Point mutants of an antibody Fv against a bacterial DUF1801 protein

The target was a bacterial DUF1801 domain-containing protein. Its site combined a hydrophobic patch on the strands with neighboring loops and was rich in lysine and arginine.

Target sequence: MATPKKAAPSKTATKPKKAPASKQDAGAFLAALDHPLKADIETVRKLILAASPEIAEGVKWNSLSFRHTDWFATVNLRSTTTIQLVMHTGAKVKDNPDFTIPDDTGLLVWLAKDRALATLGTGKTLKANTKAFTAIVKAWIKYV

Starting Fv: VH: QITLKESGPTLVKPTQTLTLTCTFSGFSLRILMVNVSWIRQPPGKALEWLASIDFSDGEDYNPSLKSRLTVTKDTSKNQVVLTMTNMDPVDTATYYCAREDFKGFDYWGQGTLVTVSS VL: DIQMTQSPSSLSTSVGDRVTITCRASQDINDDLAWYQQKPGKAPKLLIYDADRLESGVASRFSGSGSGTDFTFTISSLQPEDVATYFCQQYYGLVFTFGQGTKLEIK

Predicted complex (target, then binder):
Amino acid sequence: MATPKKAAPSKTATKPKKAPASKQDAGAFLAALDHPLKADIETVRKLILAASPEIAEGVKWNSLSFRHTDWFATVNLRSTTTIQLVMHTGAKVKDNPDFTIPDDTGLLVWLAKDRALATLGTGKTLKANTKAFTAIVKAWIKYV
Amino acid sequence: QITLKESGPTLVKPTQTLTLTCTFSGFSLRILMVNVSWIRQPPGKALEWLASIDFSDGEDYNPSLKSRLTVTKDTSKNQVVLTMTNMDPVDTATYYCAREDFKGFDYWGQGTLVTVSS
Amino acid sequence: DIQMTQSPSSLSTSVGDRVTITCRASQDINDDLAWYQQKPGKAPKLLIYDADRLESGVASRFSGSGSGTDFTFTISSLQPEDVATYFCQQYYGLVFTFGQGTKLEIK
Repeated sequence: MATPKKAAPSKTATKPKKAPASKQDAGAFLAALDHPLKADIETVRKLILAASPEIAEGVKWNSLSFRHTDWFATVNLRSTTTIQLVMHTGAKVKDNPDFTIPDDTGLLVWLAKDRALATLGTGKTLKANTKAFTAIVKAWIKYV
Repeated sequence: QITLKESGPTLVKPTQTLTLTCTFSGFSLRILMVNVSWIRQPPGKALEWLASIDFSDGEDYNPSLKSRLTVTKDTSKNQVVLTMTNMDPVDTATYYCAREDFKGFDYWGQGTLVTVSS
Repeated sequence: DIQMTQSPSSLSTSVGDRVTITCRASQDINDDLAWYQQKPGKAPKLLIYDADRLESGVASRFSGSGSGTDFTFTISSLQPEDVATYFCQQYYGLVFTFGQGTKLEIK
């Protein structure tokens, strides 16, 4: 686990003022979604939401997206053979030199200072990545 | 520094094919959710989005123009190319390329005016 | 396509005045709306994204509000350099669409 300078979420994140989730319900979006990995997307949705009670879901950038204070994860729906999420810090530039995410298993490919691609696989591979990805999500939201 | 610049012909005859090149720097199309788009503006009129291209060669087109448009990229040259067939005088406009990164179009080229006339 | 209707089409007011421009979407677009400034002969400049968030480097006199179908752009105190045309743009749908613009002048 990386040791980011940010405090544990239980102390600094209690009762944060989050913007409401998008009016377009993520559930309705998923119900209408025609995607070969729909079942695995639903699994990842539940996994991300379970990482913290402070995480909200919504539809942003024409995809399932997740928010903690700001948006931080978006499903890459162009990927039809493996589950991928774009891990990010939303549209507002964040200048945080302490931004460090532990990634012992190498799930993240860093595309920019504030953007990484998480490739989680499908089925059995996705299940095997659950613990590592949950740890990444918990670390990531301390900076968002 | 993020920059984009359009290049190509400024005068095209009706029925000809327009080819415009966007050359960009300071960012990469290897980053998901970063797109380059083509947008045009007829003199005195609203902006009209034409097409976008992303990292995975995902292409999106304005459906009203889709049969006339092709967008391609050369990531090694930092170029995006728009091709628009069967040009007509109503297509006279300033053509822009612009970057989209989560928040609409945050960087634009200076634009190039393309006039379609005999 | 999602239609974006701006009001007014033009506006003439005095330096220091509060300016309000509205944009209405033909369907719910959540907060997926941007505002741009365009000066004659220049490309648009992004001012506001996600309806109410100020782009980096943009003066704080510019602001936006709204969600769903009705959106407002405000200049709290008009400056001479703010003479321009202002556009809204939605990015909720797969097809991006722009408002027709509001030409702002100083009387």

All structures and binding outcomes were estimated by computation, and none was measured. Binder residues carry H: or L: for the heavy or light chain, and target residues have no prefix. Numbering is sequential along each chain and follows no antibody scheme. Each mutant was made from, and compared with, the best design so far, called the template.

In the starting model, CDR-H1 lay on the target's strands around Val86, Leu111 and Leu117, and CDR-H3 met the loops bearing Trp61 and Ala91. Binder aspartates formed salt bridges with Lys60, Arg78 and Arg115.

The predicted effect of H:I31L, in CDR-H1, on binding was essentially null. H:Ile31 rested against Leu111 and Arg115, whereas leucine, in a shifted pose, kept only Leu111. The position appeared to accept either of these similarly sized hydrophobic side chains, and the template was unchanged.

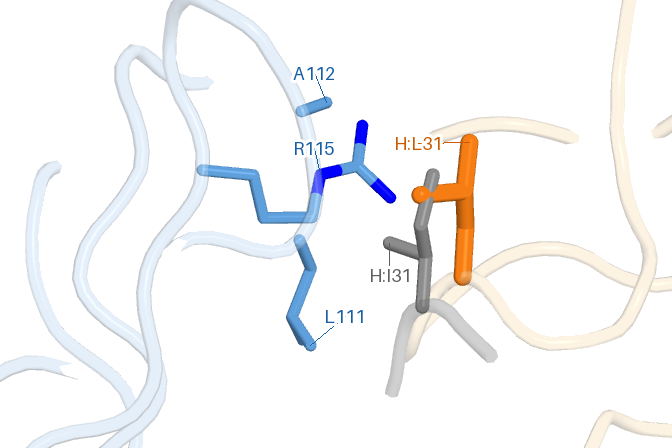
H:I31L near Leu111, Ala112 and Arg115, with the old side chain in gray, the new one in orange and target residues in blue. Each close-up shows one of several predicted models, with close polar atoms joined by dashes; the text follows the consensus of the predictions, so the two can differ.

In the CDR-H3 mutant H:D101M, predicted recognition of the target was far poorer. H:Asp101 had formed a salt bridge with Arg115, and the mutant could not be placed reliably on the target. Methionine is uncharged, so loss of that pairing was the likely cause. Aspartate was retained.

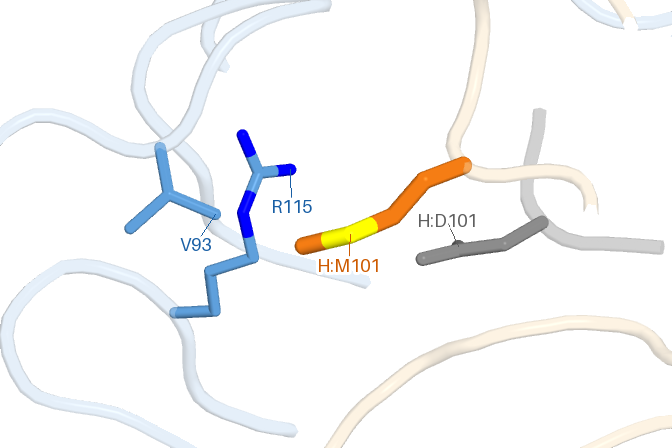
H:D101M with target residues Val93 and Arg115.

Due to H:K103N, also in CDR-H3, the modelled interaction was severely undermined. H:Lys103 had leaned on Ala91, but asparagine gave no dependable pose and was not adopted. The shorter polar side chain may have been unable to replace the packing offered by lysine's long aliphatic stem.

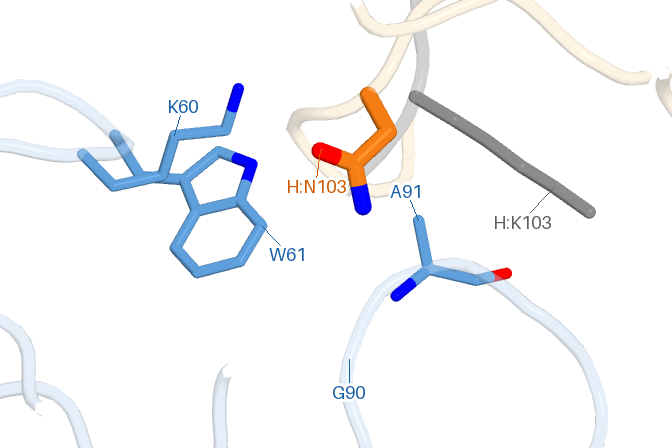
H:K103N with target residues Lys60, Trp61, Gly90 and Ala91.

What L:N30F did, in CDR-L1, was sharply reduce predicted binding. H:Lys103 stayed in place in this mutant, as did the rest of the starting sequence. L:Asn30 had only grazed Ser22 and Lys23, so lost contacts hardly explained the result, and the mutant's pose was uncertain. A bulky nonpolar ring may have suited this polar edge poorly. Asparagine was retained.

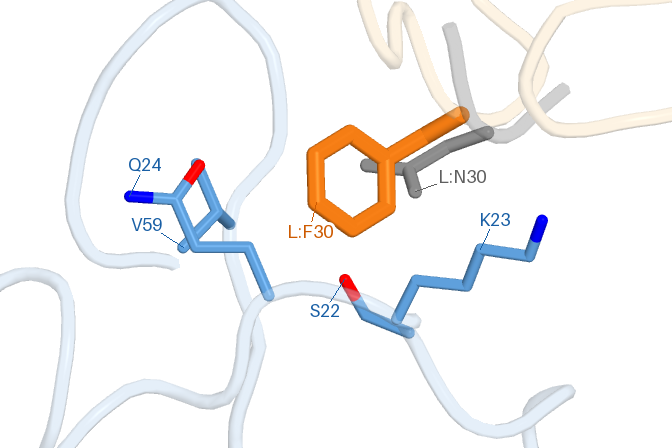
L:N30F with target residues Ser22, Lys23, Gln24 and Val59.

The CDR-H2 mutant H:F55W was expected to bind the target far more tightly than the template. H:Phe55 had made no consistent contact, whereas tryptophan lay against Asn76 and Val86. The pose shifted, and H:Leu32 gained packing against Arg115 and Ala116. The larger indole ring probably reached a surface that phenylalanine could not. This mutant became the template.

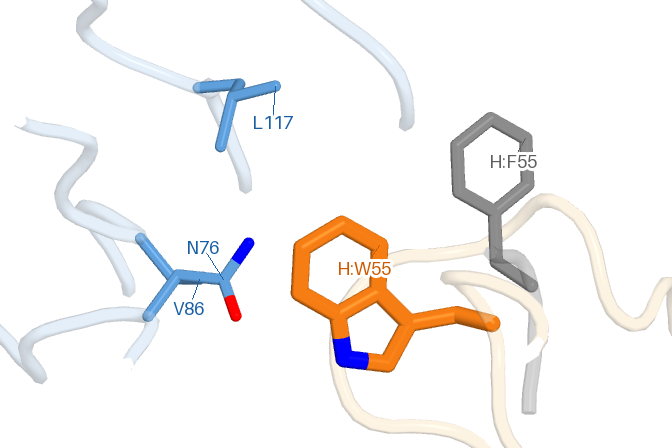
H:F55W with target residues Asn76, Val86 and Leu117.

With H:F102D, in CDR-H3, computed binding came out much weaker than for the template. H:Phe102 had nestled among Trp61, His88, Gly90, Ala91 and Arg115, with a backbone hydrogen bond to Trp61. No trustworthy pose emerged for the mutant, which was set aside. Aspartate presumably gave up the aromatic packing and brought a charge that would be costly to bury.

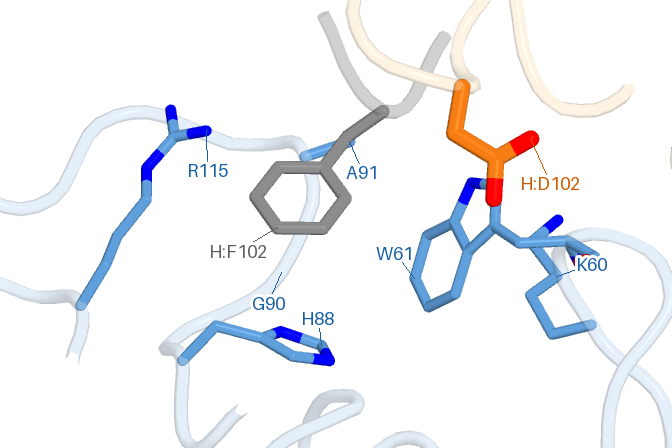
H:F102D with target residues Trp61, His88, Gly90, Ala91 and Arg115.

The predicted effect of H:S56Y, in CDR-H2, on binding was strongly unfavorable. H:Ser56 had only brushed Arg78, and the mutant's binding mode was unresolved, so the contacts offered no clear cause. Tyrosine may have crowded the region where H:Asp54 and H:Asp60 held Arg78. The template kept serine.

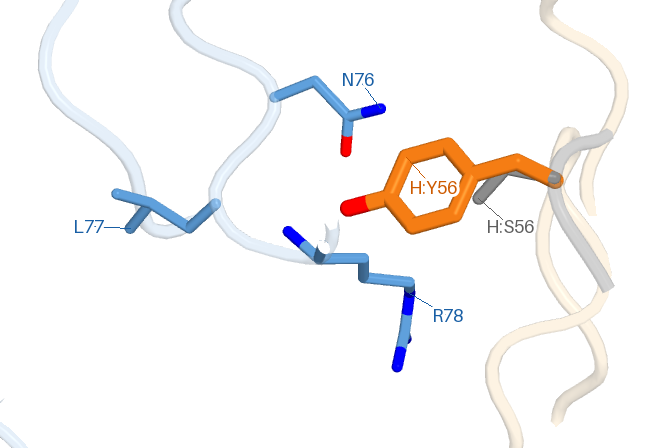
H:S56Y with target residues Asn76, Leu77 and Arg78.

In the CDR-H1 mutant H:L32P, predicted recognition of the target was better. In a shifted pose, proline preserved leucine's packing against Val86, Leu111 and Leu117 and its backbone hydrogen bond to Arg115, but no longer packed against Arg115 or Ala116. The contacts alone did not explain the gain. Proline's ring may have stiffened the loop in a suitable shape while still covering the hydrophobic patch. The mutation was carried forward, making H:F55W+H:L32P the template.

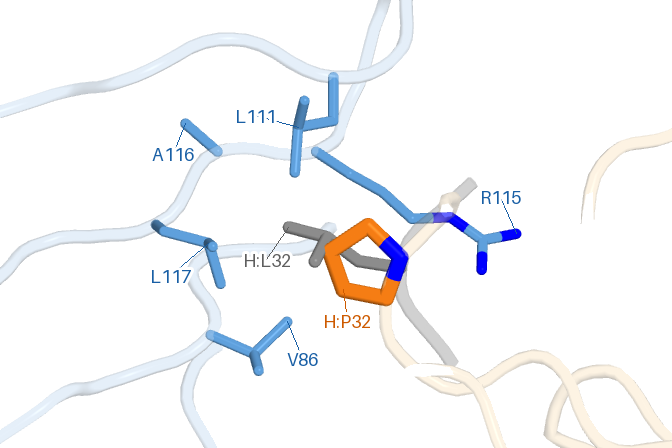
H:L32P with target residues Val86, Leu111, Arg115, Ala116 and Leu117.

After L:Y92Q, in CDR-L3, the modelled interaction was about as strong as before. L:Tyr92 had contacted Gln24 in the starting design, but in this template it only skimmed Asn62, as did glutamine in a shifted pose. Neither side chain seemed to contribute much, and tyrosine stayed.

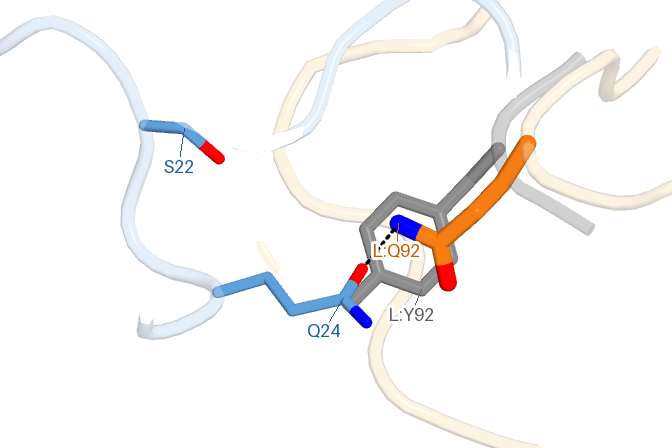
L:Y92Q with target residues Ser22 and Gln24.

What H:F102N did, in CDR-H3, was reduce predicted binding. Asparagine kept the backbone hydrogen bond to Trp61 and the packing against Trp61, Gly90 and Ala91, and it added a hydrogen bond to the Gly90 backbone. It lost phenylalanine's contacts with His88 and Arg115, although H:Met33 reached His88 as the pose moved. The penalty was milder than with aspartate in the earlier template, suggesting that a neutral amide fitted better than a charge but that neither replaced the ring. Phenylalanine was retained.

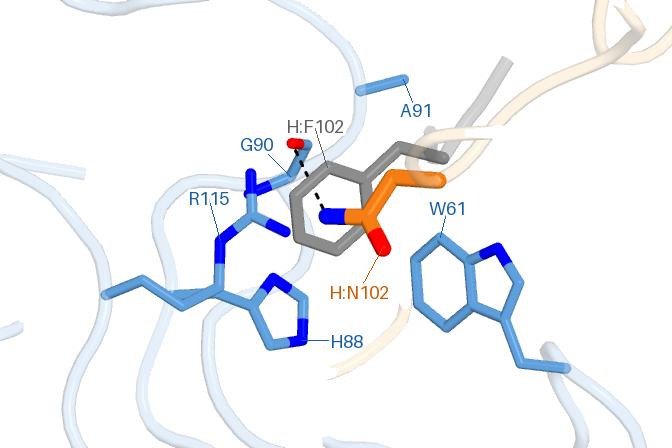
H:F102N with target residues Trp61, His88, Gly90, Ala91 and Arg115.

The CDR-L3 mutant L:L94N was expected to bind about as tightly as the template. L:Leu94 had packed against Asn62, which asparagine scarcely reached. In the altered pose, H:Ser56 gained a hydrogen bond to Asn76 and packing against Arg78, possibly offsetting the loss. The mutation was not carried forward.

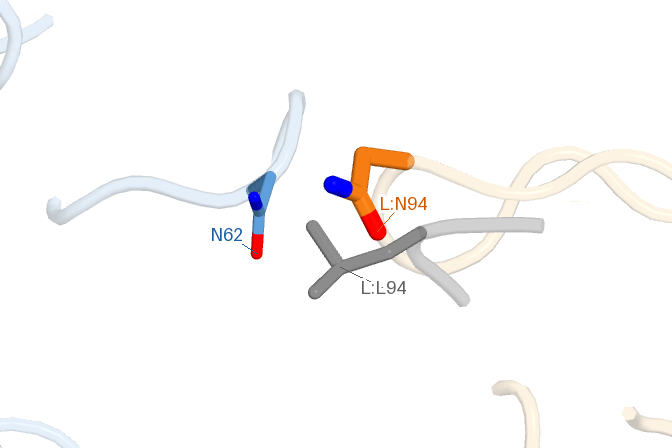
L:L94N with target residue Asn62.

With H:E59R, in CDR-H2, computed binding came out about equal to that of the template. H:Glu59 had made only glancing contact with Arg78, and arginine, after a shift in pose, was similarly marginal to Met1 and Arg78. The charge reversal probably mattered little because neither side chain engaged the target closely. Glutamate stayed.

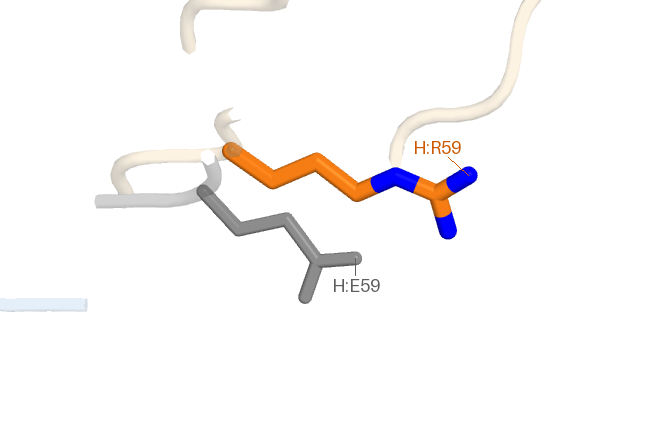
H:E59R, with no target residue close enough to be drawn.

The predicted effect of H:G104L, in CDR-H3, on binding was favorable. H:Gly104 had no persistent contact, and leucine itself only lightly touched Ala91 and Lys92, but the interface rearranged. H:Lys103 left Ala91 to lie against Trp61 and hydrogen-bond to Asn62, and H:Asp106 gained a salt bridge with Lys92. Meanwhile, H:Met33 lost its packing against Thr74, and L:Tyr49 its packing against Ala91. Replacing the flexible glycine may therefore have acted indirectly, by positioning its neighbors. This mutant became the template.

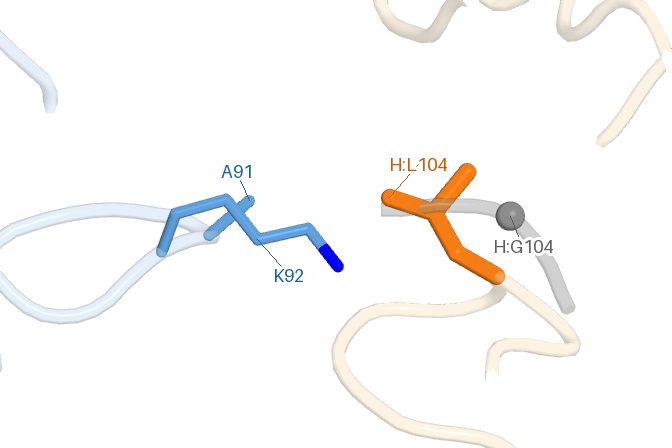
H:G104L with target residues Ala91 and Lys92.

In the CDR-L1 mutant L:N30S, predicted recognition of the target was intact but no better. L:Asn30 now grazed Val59, and serine grazed Gln24 instead. Together with the phenylalanine mutant, this suggested a peripheral position that tolerated small polar residues more readily than a large ring. The template was unchanged.

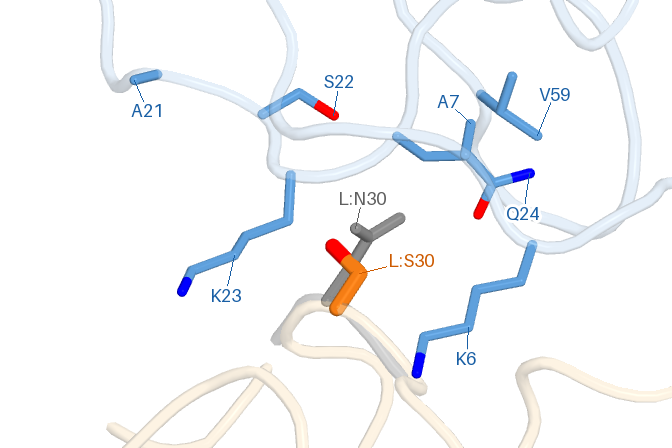
L:N30S with target residues Ser22, Lys23, Gln24 and Val59.

The best design overall was H:L32P+H:F55W+H:G104L. Its interface was modelled with confidence, and its predicted binding was far better than that of the starting Fv.

Final Fv: VH: QITLKESGPTLVKPTQTLTLTCTFSGFSLRIPMVNVSWIRQPPGKALEWLASIDWSDGEDYNPSLKSRLTVTKDTSKNQVVLTMTNMDPVDTATYYCAREDFKLFDYWGQGTLVTVSS VL: DIQMTQSPSSLSTSVGDRVTITCRASQDINDDLAWYQQKPGKAPKLLIYDADRLESGVASRFSGSGSGTDFTFTISSLQPEDVATYFCQQYYGLVFTFGQGTKLEIK

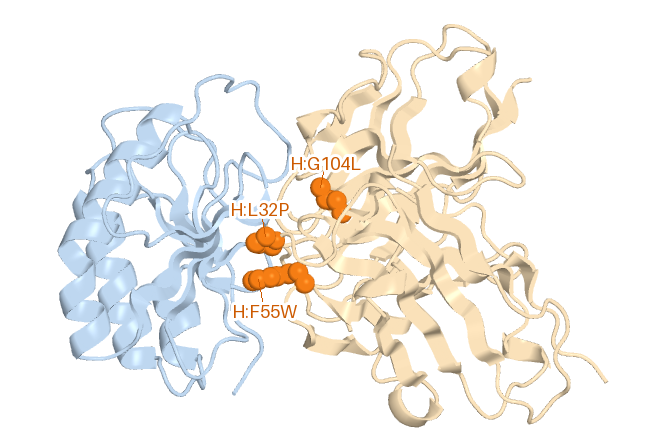
The whole final complex, with the target in pale blue, the binder in pale orange and the side chains of H:L32P+H:F55W+H:G104L as orange spheres.

Taken together, the predictions favored a binder that covered the target's hydrophobic surfaces with rings. These were tryptophan at H:55 against Asn76, Val86 and Leu117, proline at H:32 over Val86, Leu111 and Leu117, and phenylalanine at H:102 among Trp61, His88 and Ala91. In CDR-H3 they also favored aspartate at H:101 for Arg115, the long lysine at H:103, and leucine over glycine at H:104.

Other acidic residues matched the site's basic side chains in the final model, although none was tested by mutation. H:Asp54 and H:Asp60 paired with Arg78; L:Asp31, L:Asp32 and L:Asp50 with Lys60; and H:Asp106 and L:Glu55 with Lys92. Positions H:31, H:59, L:92 and L:94 each tolerated the substitution tried. The predictions disfavored removing the charge at H:101, placing short polar or acidic residues at H:102 or asparagine at H:103, and putting bulky aromatics in place of the small polar residues at H:56 and L:30.